User: The target is a class I SAM-dependent methyltransferase: MNDLDIFLKLLNNYLEKFNTLSGKYDRTINNYLELESLIDEYSSFIINTRNQEMWEKLQQQENCDLNQLIVSLREKSSRCVAIMEKYRALKLLSGVVEMTDYFKNIESCIAKEFGSFQITSNSKVLLVGSGSFPMTPLLIAKRTGAEVVGIDIDDEAIELGLGVVERLGTGLNIRLEKVSVENLDFTKDATHIICSSTVKEKYNILEQLHTLTNDNVVVAIRYGDQLKSLFNYPSKEVDKQKWNKIDDILRPDDVFDIELYRKV

The starting nanobody, numbered sequentially along its chain, is: EVQLQASGGGLVQAGGSLRLSCAASRSISSLRPMGWYRQAPGKQRELVASIFSSRYTFYPDSVKGRFAISRDNAENTVYLQMNSLKPEDTAVYYCNTREGFDKQFWGQGTQVTVSS

Every structure and binding effect here is a computed prediction, not a measurement.

Does changing the binder's Glu99 to Lys and Phe101 to Arg sacrifice binding strength?

Reply: No, predicted strength improves greatly, and this variant becomes the running best. In CDR3, Arg101 keeps the backbone hydrogen bond to target Arg167 and packs against target Leu168 instead of Met99, despite nearing the like-charged Lys142. Binder Lys99 makes no steady contact, while binder Leu31 gains target Glu166. Neither mutation can be credited alone.

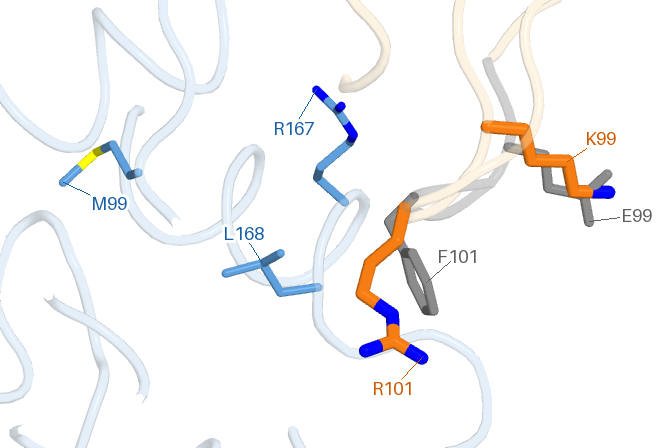
Glu99 to Lys and Phe101 to Arg near target Met99, Arg167 and Leu168, with old side chains gray, new ones orange and target residues blue. In every panel, a dashed line is a polar contact in that particular model; a bond that most other predictions lack is treated as absent in the text.

User: Suppose Tyr56 to Gln and Phe58 to Leu were present. Would this be a poorer binder?

Reply: Yes, a far poorer one, with no reliable placement predicted. In CDR2, Tyr56 lies against target Arg27, Leu90 and Leu160 and hydrogen-bonds to Glu156, while Phe58 covers target Ile29, Ser94 and Val96. Smaller side chains probably cannot fill these broad patches.

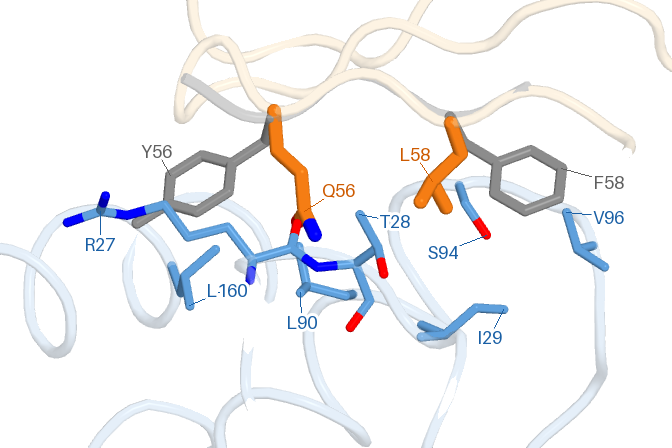
Tyr56 to Gln and Phe58 to Leu, overlaid on the earlier pose, near target Arg27, Ile29 and Leu90.

User: Is the variant with Leu31 to Tyr and Arg98 to Asp predicted to bind more strongly?

Reply: No, it appears to bind much more weakly. Asp98 turns a like-charge encounter with target Arg167 into a salt bridge, but binder Gly100 and Arg101 lose their backbone bonds to that arginine. In CDR1, Tyr31 keeps target Leu162 but leaves Glu166. The new charge pairing may not repay those losses.

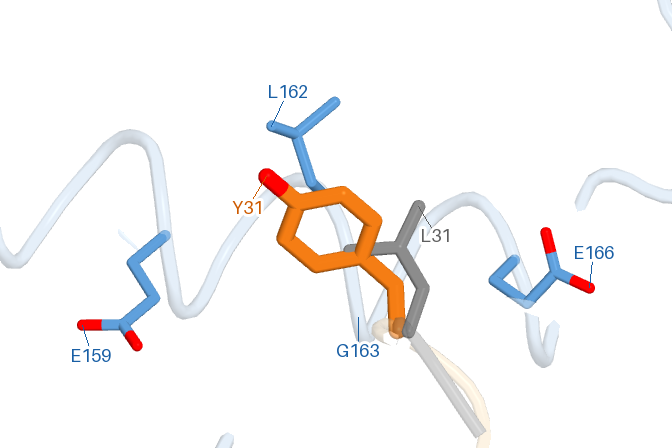
Leu31 to Tyr near target Leu162 and Glu166.

User: How does the variant with Leu31 to Ile, Ser53 to Phe and Arg101 to Asn stack up against the running best?

Reply: Ahead of it in predicted binding, so all three mutations carry forward. Ile31 keeps leucine's contacts. Phe53 packs against target Glu159, whose hydrogen bond passes from Ser53 to binder Tyr56. Neutral Asn101 retains the target Arg167 bond, adds a backbone bond to Thr170 and removes the like charge near Lys142. Binder Arg98 also gains a salt bridge to target Glu98. Any of these could contribute.

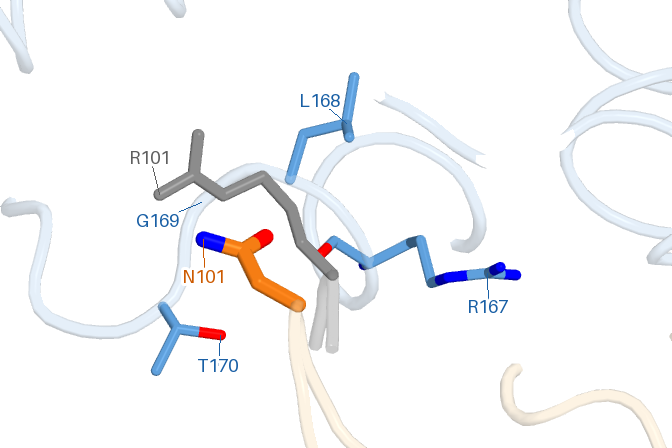
Arg101 to Asn near target Arg167 and Thr170.

User: Could you help me understand how Tyr56 to Leu, Phe58 to Leu and Asn101 to Gln affect recognition?

Reply: Predicted recognition suffers badly, and the binder finds no convincing position. Leucine preserves the greasy character of the CDR2 rings but not their flat surface or Tyr56's bond to target Glu159. Gln101 may contribute too.

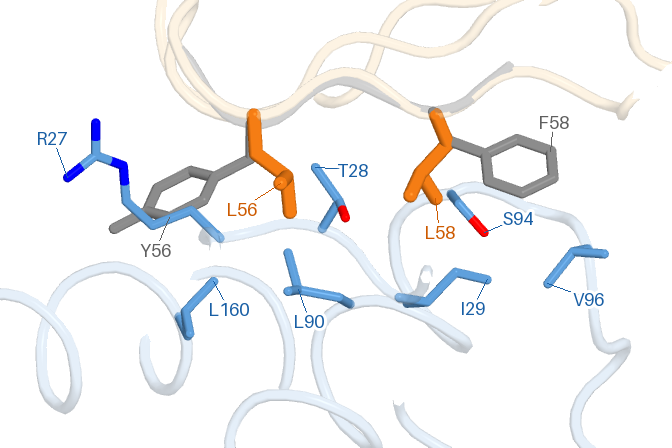
Tyr56 to Leu and Phe58 to Leu, overlaid on the earlier pose, near target Ile29, Leu90 and Val96.

User: Are Arg55 to Tyr and Gly100 to Arg likely to strengthen binding?

Reply: No, they are predicted to weaken it. Tyr55 packs on target Arg27 but trades a salt bridge with Glu159 for a hydrogen bond. Arg100 forms a salt bridge with target Glu166 in place of glycine's backbone bond, and binder Asn101 loses its bond to target Arg167. Although more salt bridges appear, CDR3 may need glycine's flexibility to align its backbone.

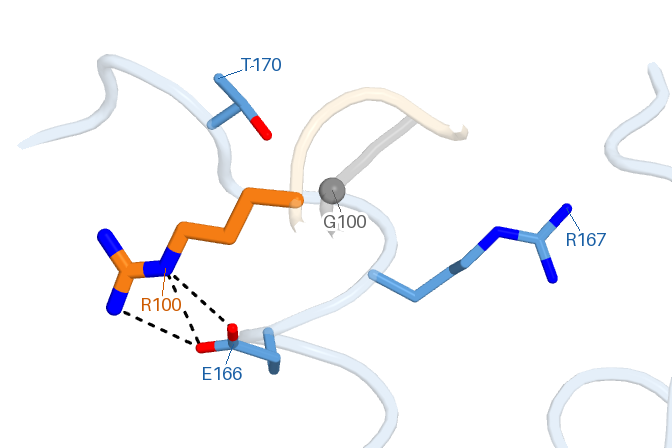
Gly100 to Arg near target Glu166 and Arg167.

User: Do Phe53 to Trp, Tyr56 to Phe and Phe58 to Leu sacrifice binding strength?

Reply: Yes, a great deal in the prediction. Trp53 still rests on target Glu159, but Phe56 lacks the hydroxyl to bond with it. Leu58 keeps only target Ile29, giving up Ser94 and Val96, and binder Ser50 also loses Ser94. Both the hydroxyl and the ring at 58 may matter.

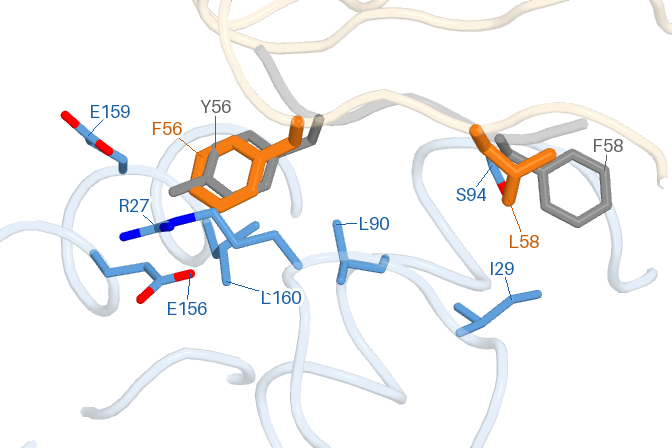
Tyr56 to Phe and Phe58 to Leu near target Ile29, Ser94 and Glu159.

User: Suppose the binder carried Ser50 to Leu, Arg98 to Ile and Asn101 to Tyr. Would it bind more poorly?

Reply: Yes, far more poorly in the model, which yields no dependable arrangement. Leucine cannot make Ser50's hydrogen bond to the backbone of target Ser94, and isoleucine cannot pair with target Glu98. These sites plausibly need polar partners, though Tyr101's share is unknown.

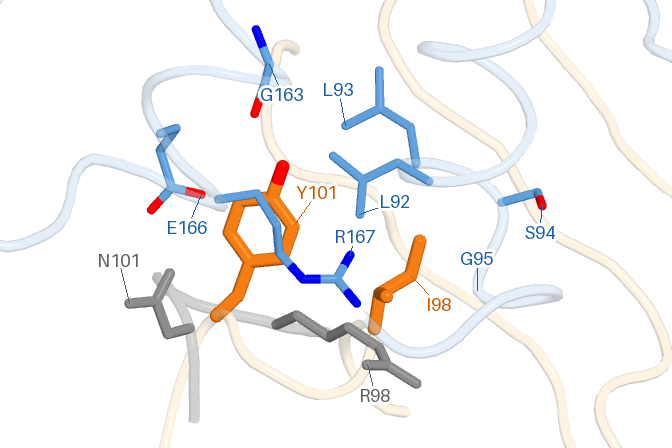
Arg98 to Ile and Asn101 to Tyr, overlaid on the earlier pose, near target Ser94, Glu166 and Arg167.

User: Is the variant with Phe52 to Tyr, Arg98 to Ser and Gly100 to Leu predicted to bind more strongly?

Reply: No, it appears much weaker. Tyr52 keeps the packing on target Leu93, Glu159, Leu160 and Gly163 and adds hydrogen bonds to the target backbone. However, Ser98 loses the salt bridge, Leu100 shifts from target Glu166 to Gly95, and binder Ser50 and Asn101 lose bonds. The CDR3 mutations look the likelier cause.

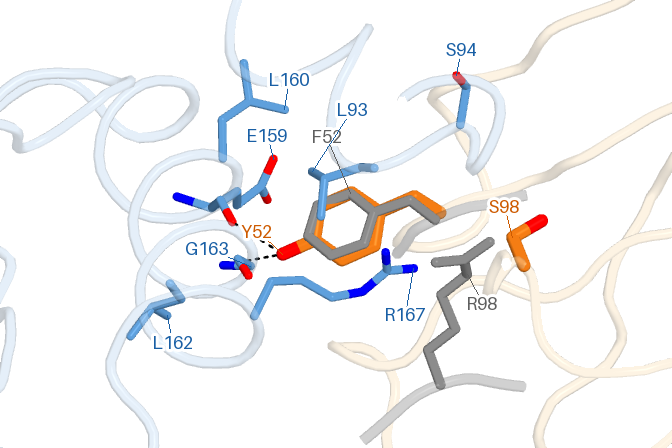
Phe52 to Tyr and Arg98 to Ser near target Leu93, Gly163 and Arg167.

User: How does the variant with Ile31 to Leu, Arg32 to Asn and Asn101 to Phe compare with the running best?

Reply: Far behind it in predicted binding. Phe101 gains packing on target Met99, Phe103 and Leu168 but drops the Thr170 bond. Meanwhile CDR1 comes away from target Leu162 and Glu166. Since Leu31 reaches both in an earlier design, losing the long Arg32 may be what loosens this loop.

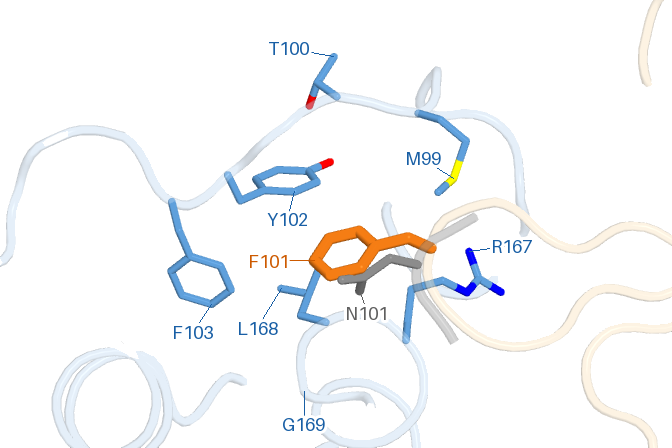
Asn101 to Phe near target Met99, Phe103 and Leu168.

User: What do Phe52 to Leu, Phe53 to Ser and Asn101 to Leu do to recognition?

Reply: Predicted recognition suffers greatly. Leu52 only grazes target Leu93 and Leu160, suggesting it is too small for that hollow. Ser53 takes back the target Glu159 bond from binder Tyr56, and Leu101 reaches target Phe103 but loses Thr170.

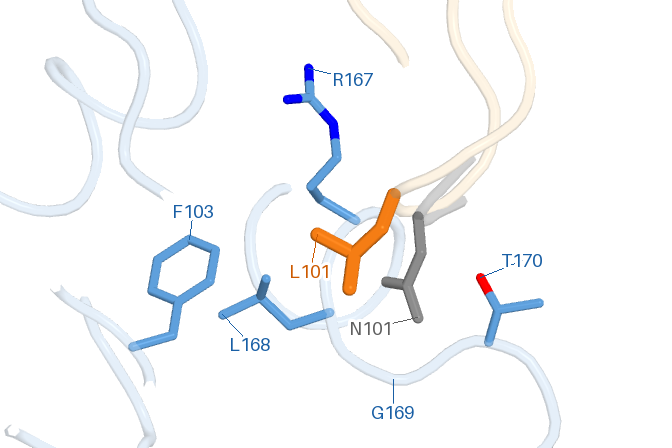
Asn101 to Leu near target Phe103, Arg167 and Thr170.

User: Are Tyr56 to Lys and Asn101 to Phe likely to strengthen binding?

Reply: No, they are predicted to weaken it sharply, leaving the docking uncertain. Lysine could in principle pair with target Glu156 or Glu159, but it removes the ring and puts positive charge near target Arg27.

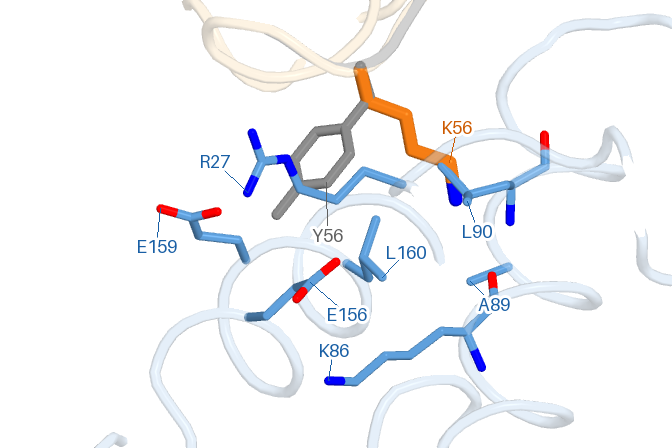
Tyr56 to Lys, overlaid on the earlier pose, near target Arg27, Glu156 and Glu159.

User: Does Tyr56 to Lys with Asn101 to Met sacrifice binding strength?

Reply: Yes, heavily, and again no trustworthy complex is predicted. Flexible methionine does not rescue the design. Other variants still dock with hydrophobic residues at 101, so the shared Lys56 is the stronger suspect.

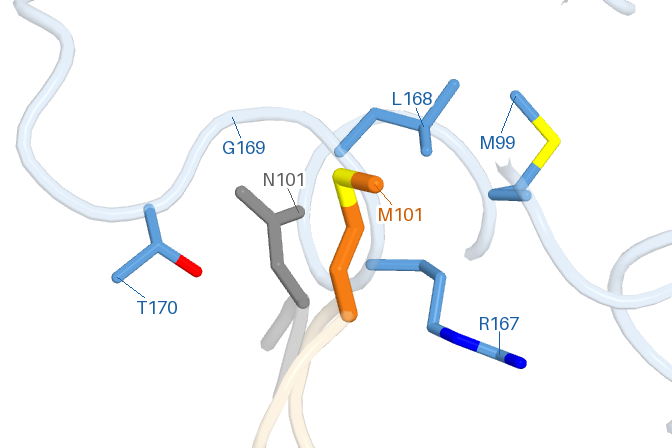
Asn101 to Met, overlaid on the earlier pose, near target Met99, Arg167 and Thr170.

User: Suppose Pro33 to Met and Phe52 to Ser were present. Would this be a poorer binder?

Reply: Yes, much poorer in the prediction, with no settled binding mode. Both original residues press on target Leu93. Serine probably leaves the ring's space empty, while losing proline may relax CDR1.

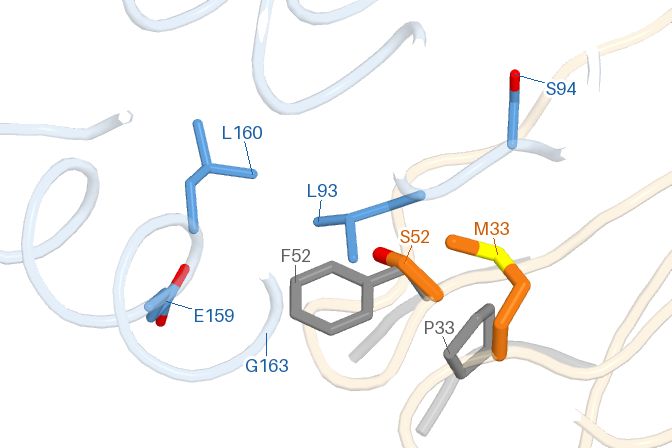
Pro33 to Met and Phe52 to Ser, overlaid on the earlier pose, near target Leu93 and Leu160.

User: Is the variant with the binder's Thr57 to Asp and Lys99 to Asn predicted to bind more strongly?

Reply: No, it appears far weaker and cannot be placed with confidence. Thr57 only brushes target Thr28, and Lys99 target Glu166, so the contacts do not explain this. Both mutations make the binder more negative, which might disfavor an acidic site.

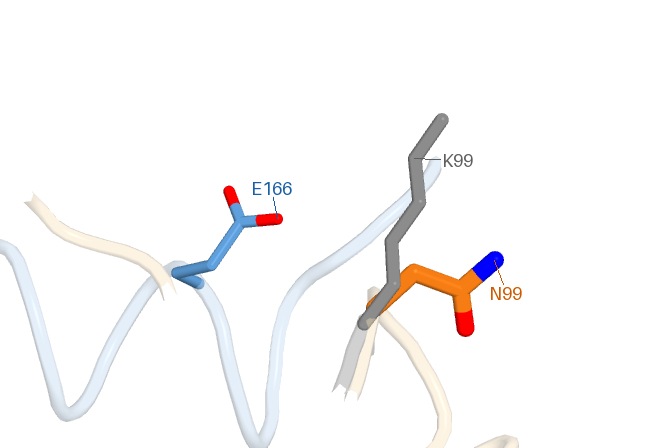
Lys99 to Asn near target Glu166.

User: How does the variant with Arg32 to Lys and Phe52 to Leu stack up against the running best?

Reply: Far behind it, as modelled. Lys32 forms a salt bridge with target Glu166, but Leu52 touches only target Leu93 and Ser94, abandoning Glu159, Leu160 and Gly163. Binder Phe53 picks up target Leu93 and Leu160, apparently without making up for the missing ring.

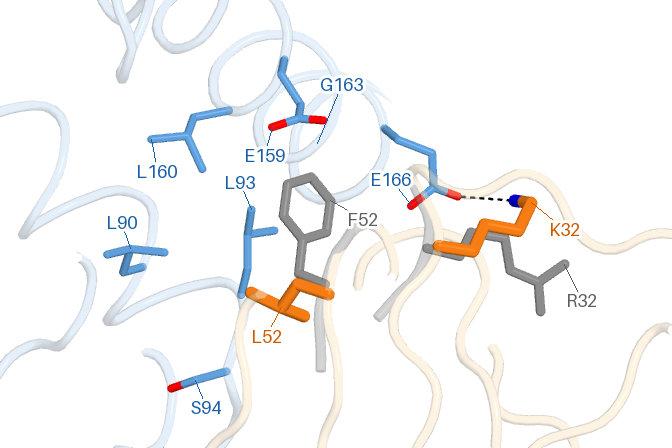
Arg32 to Lys and Phe52 to Leu near target Leu93, Leu160 and Glu166.

User: How do Phe52 to Ile, Phe53 to Ser and Phe58 to Tyr affect recognition?

Reply: Predicted recognition suffers severely. Tyr58 preserves phenylalanine's contacts and Ser53 bonds to target Glu159, but Ile52 holds only target Leu93. This again suggests that an aliphatic side chain cannot span that site.

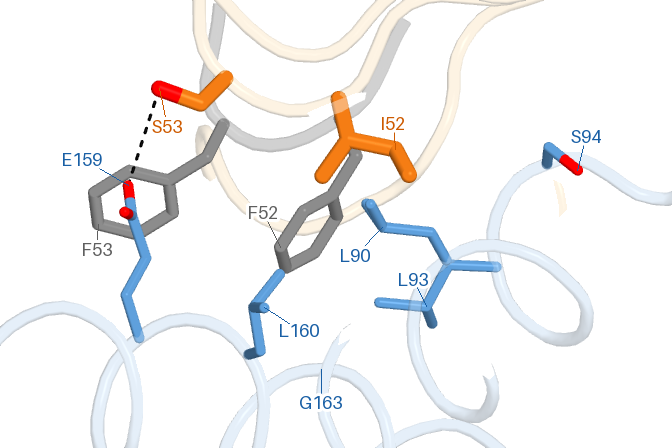
Phe52 to Ile and Phe53 to Ser near target Leu93, Glu159 and Leu160.

User: Which design is best overall, and what does this target want?

Reply: The best carries Leu31 to Ile, Ser53 to Phe, Glu99 to Lys and Phe101 to Asn. It is predicted to bind far better than the start, with moderate confidence in its interface: EVQLQASGGGLVQAGGSLRLSCAASRSISSIRPMGWYRQAPGKQRELVASIFFSRYTFYPDSVKGRFAISRDNAENTVYLQMNSLKPEDTAVYYCNTRKGNDKQFWGQGTQVTVSS

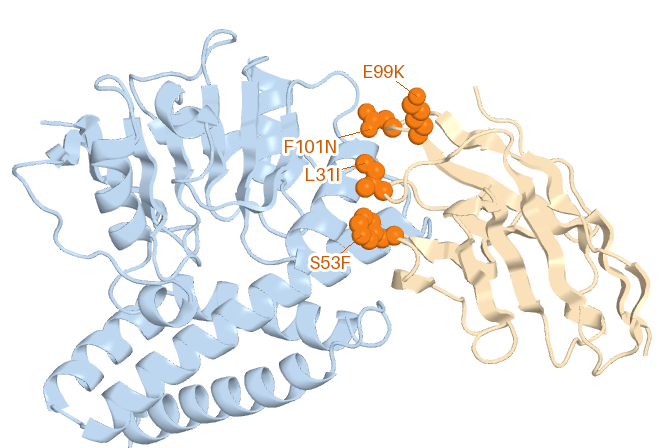
The final complex, with the target pale blue, the binder pale orange and changed side chains as orange spheres.

The predictions favor an aromatic CDR2: Phe52 between target Leu93 and Leu160, Tyr56 packing on Leu90 and bonding to Glu159, and Phe58 over Ile29 and Val96. Around it, they favor a small polar Ser50 at target Ser94, Phe53 and Arg55 at Glu159, and a CDR1 with Ile31, Arg32 and Pro33 against target Leu162, Glu166 and Leu93. In CDR3, they favor Arg98 paired with target Glu98, Lys99, and Gly100 and Asn101 making backbone bonds along target Glu166 to Thr170.

Because mutations always come in groups, these individual roles are inferences. The predictions disfavor replacing the rings at 52, 56 and 58 with nonaromatic side chains, enlarging Gly100, and gaining salt bridges or packing at the expense of CDR3's backbone bonds.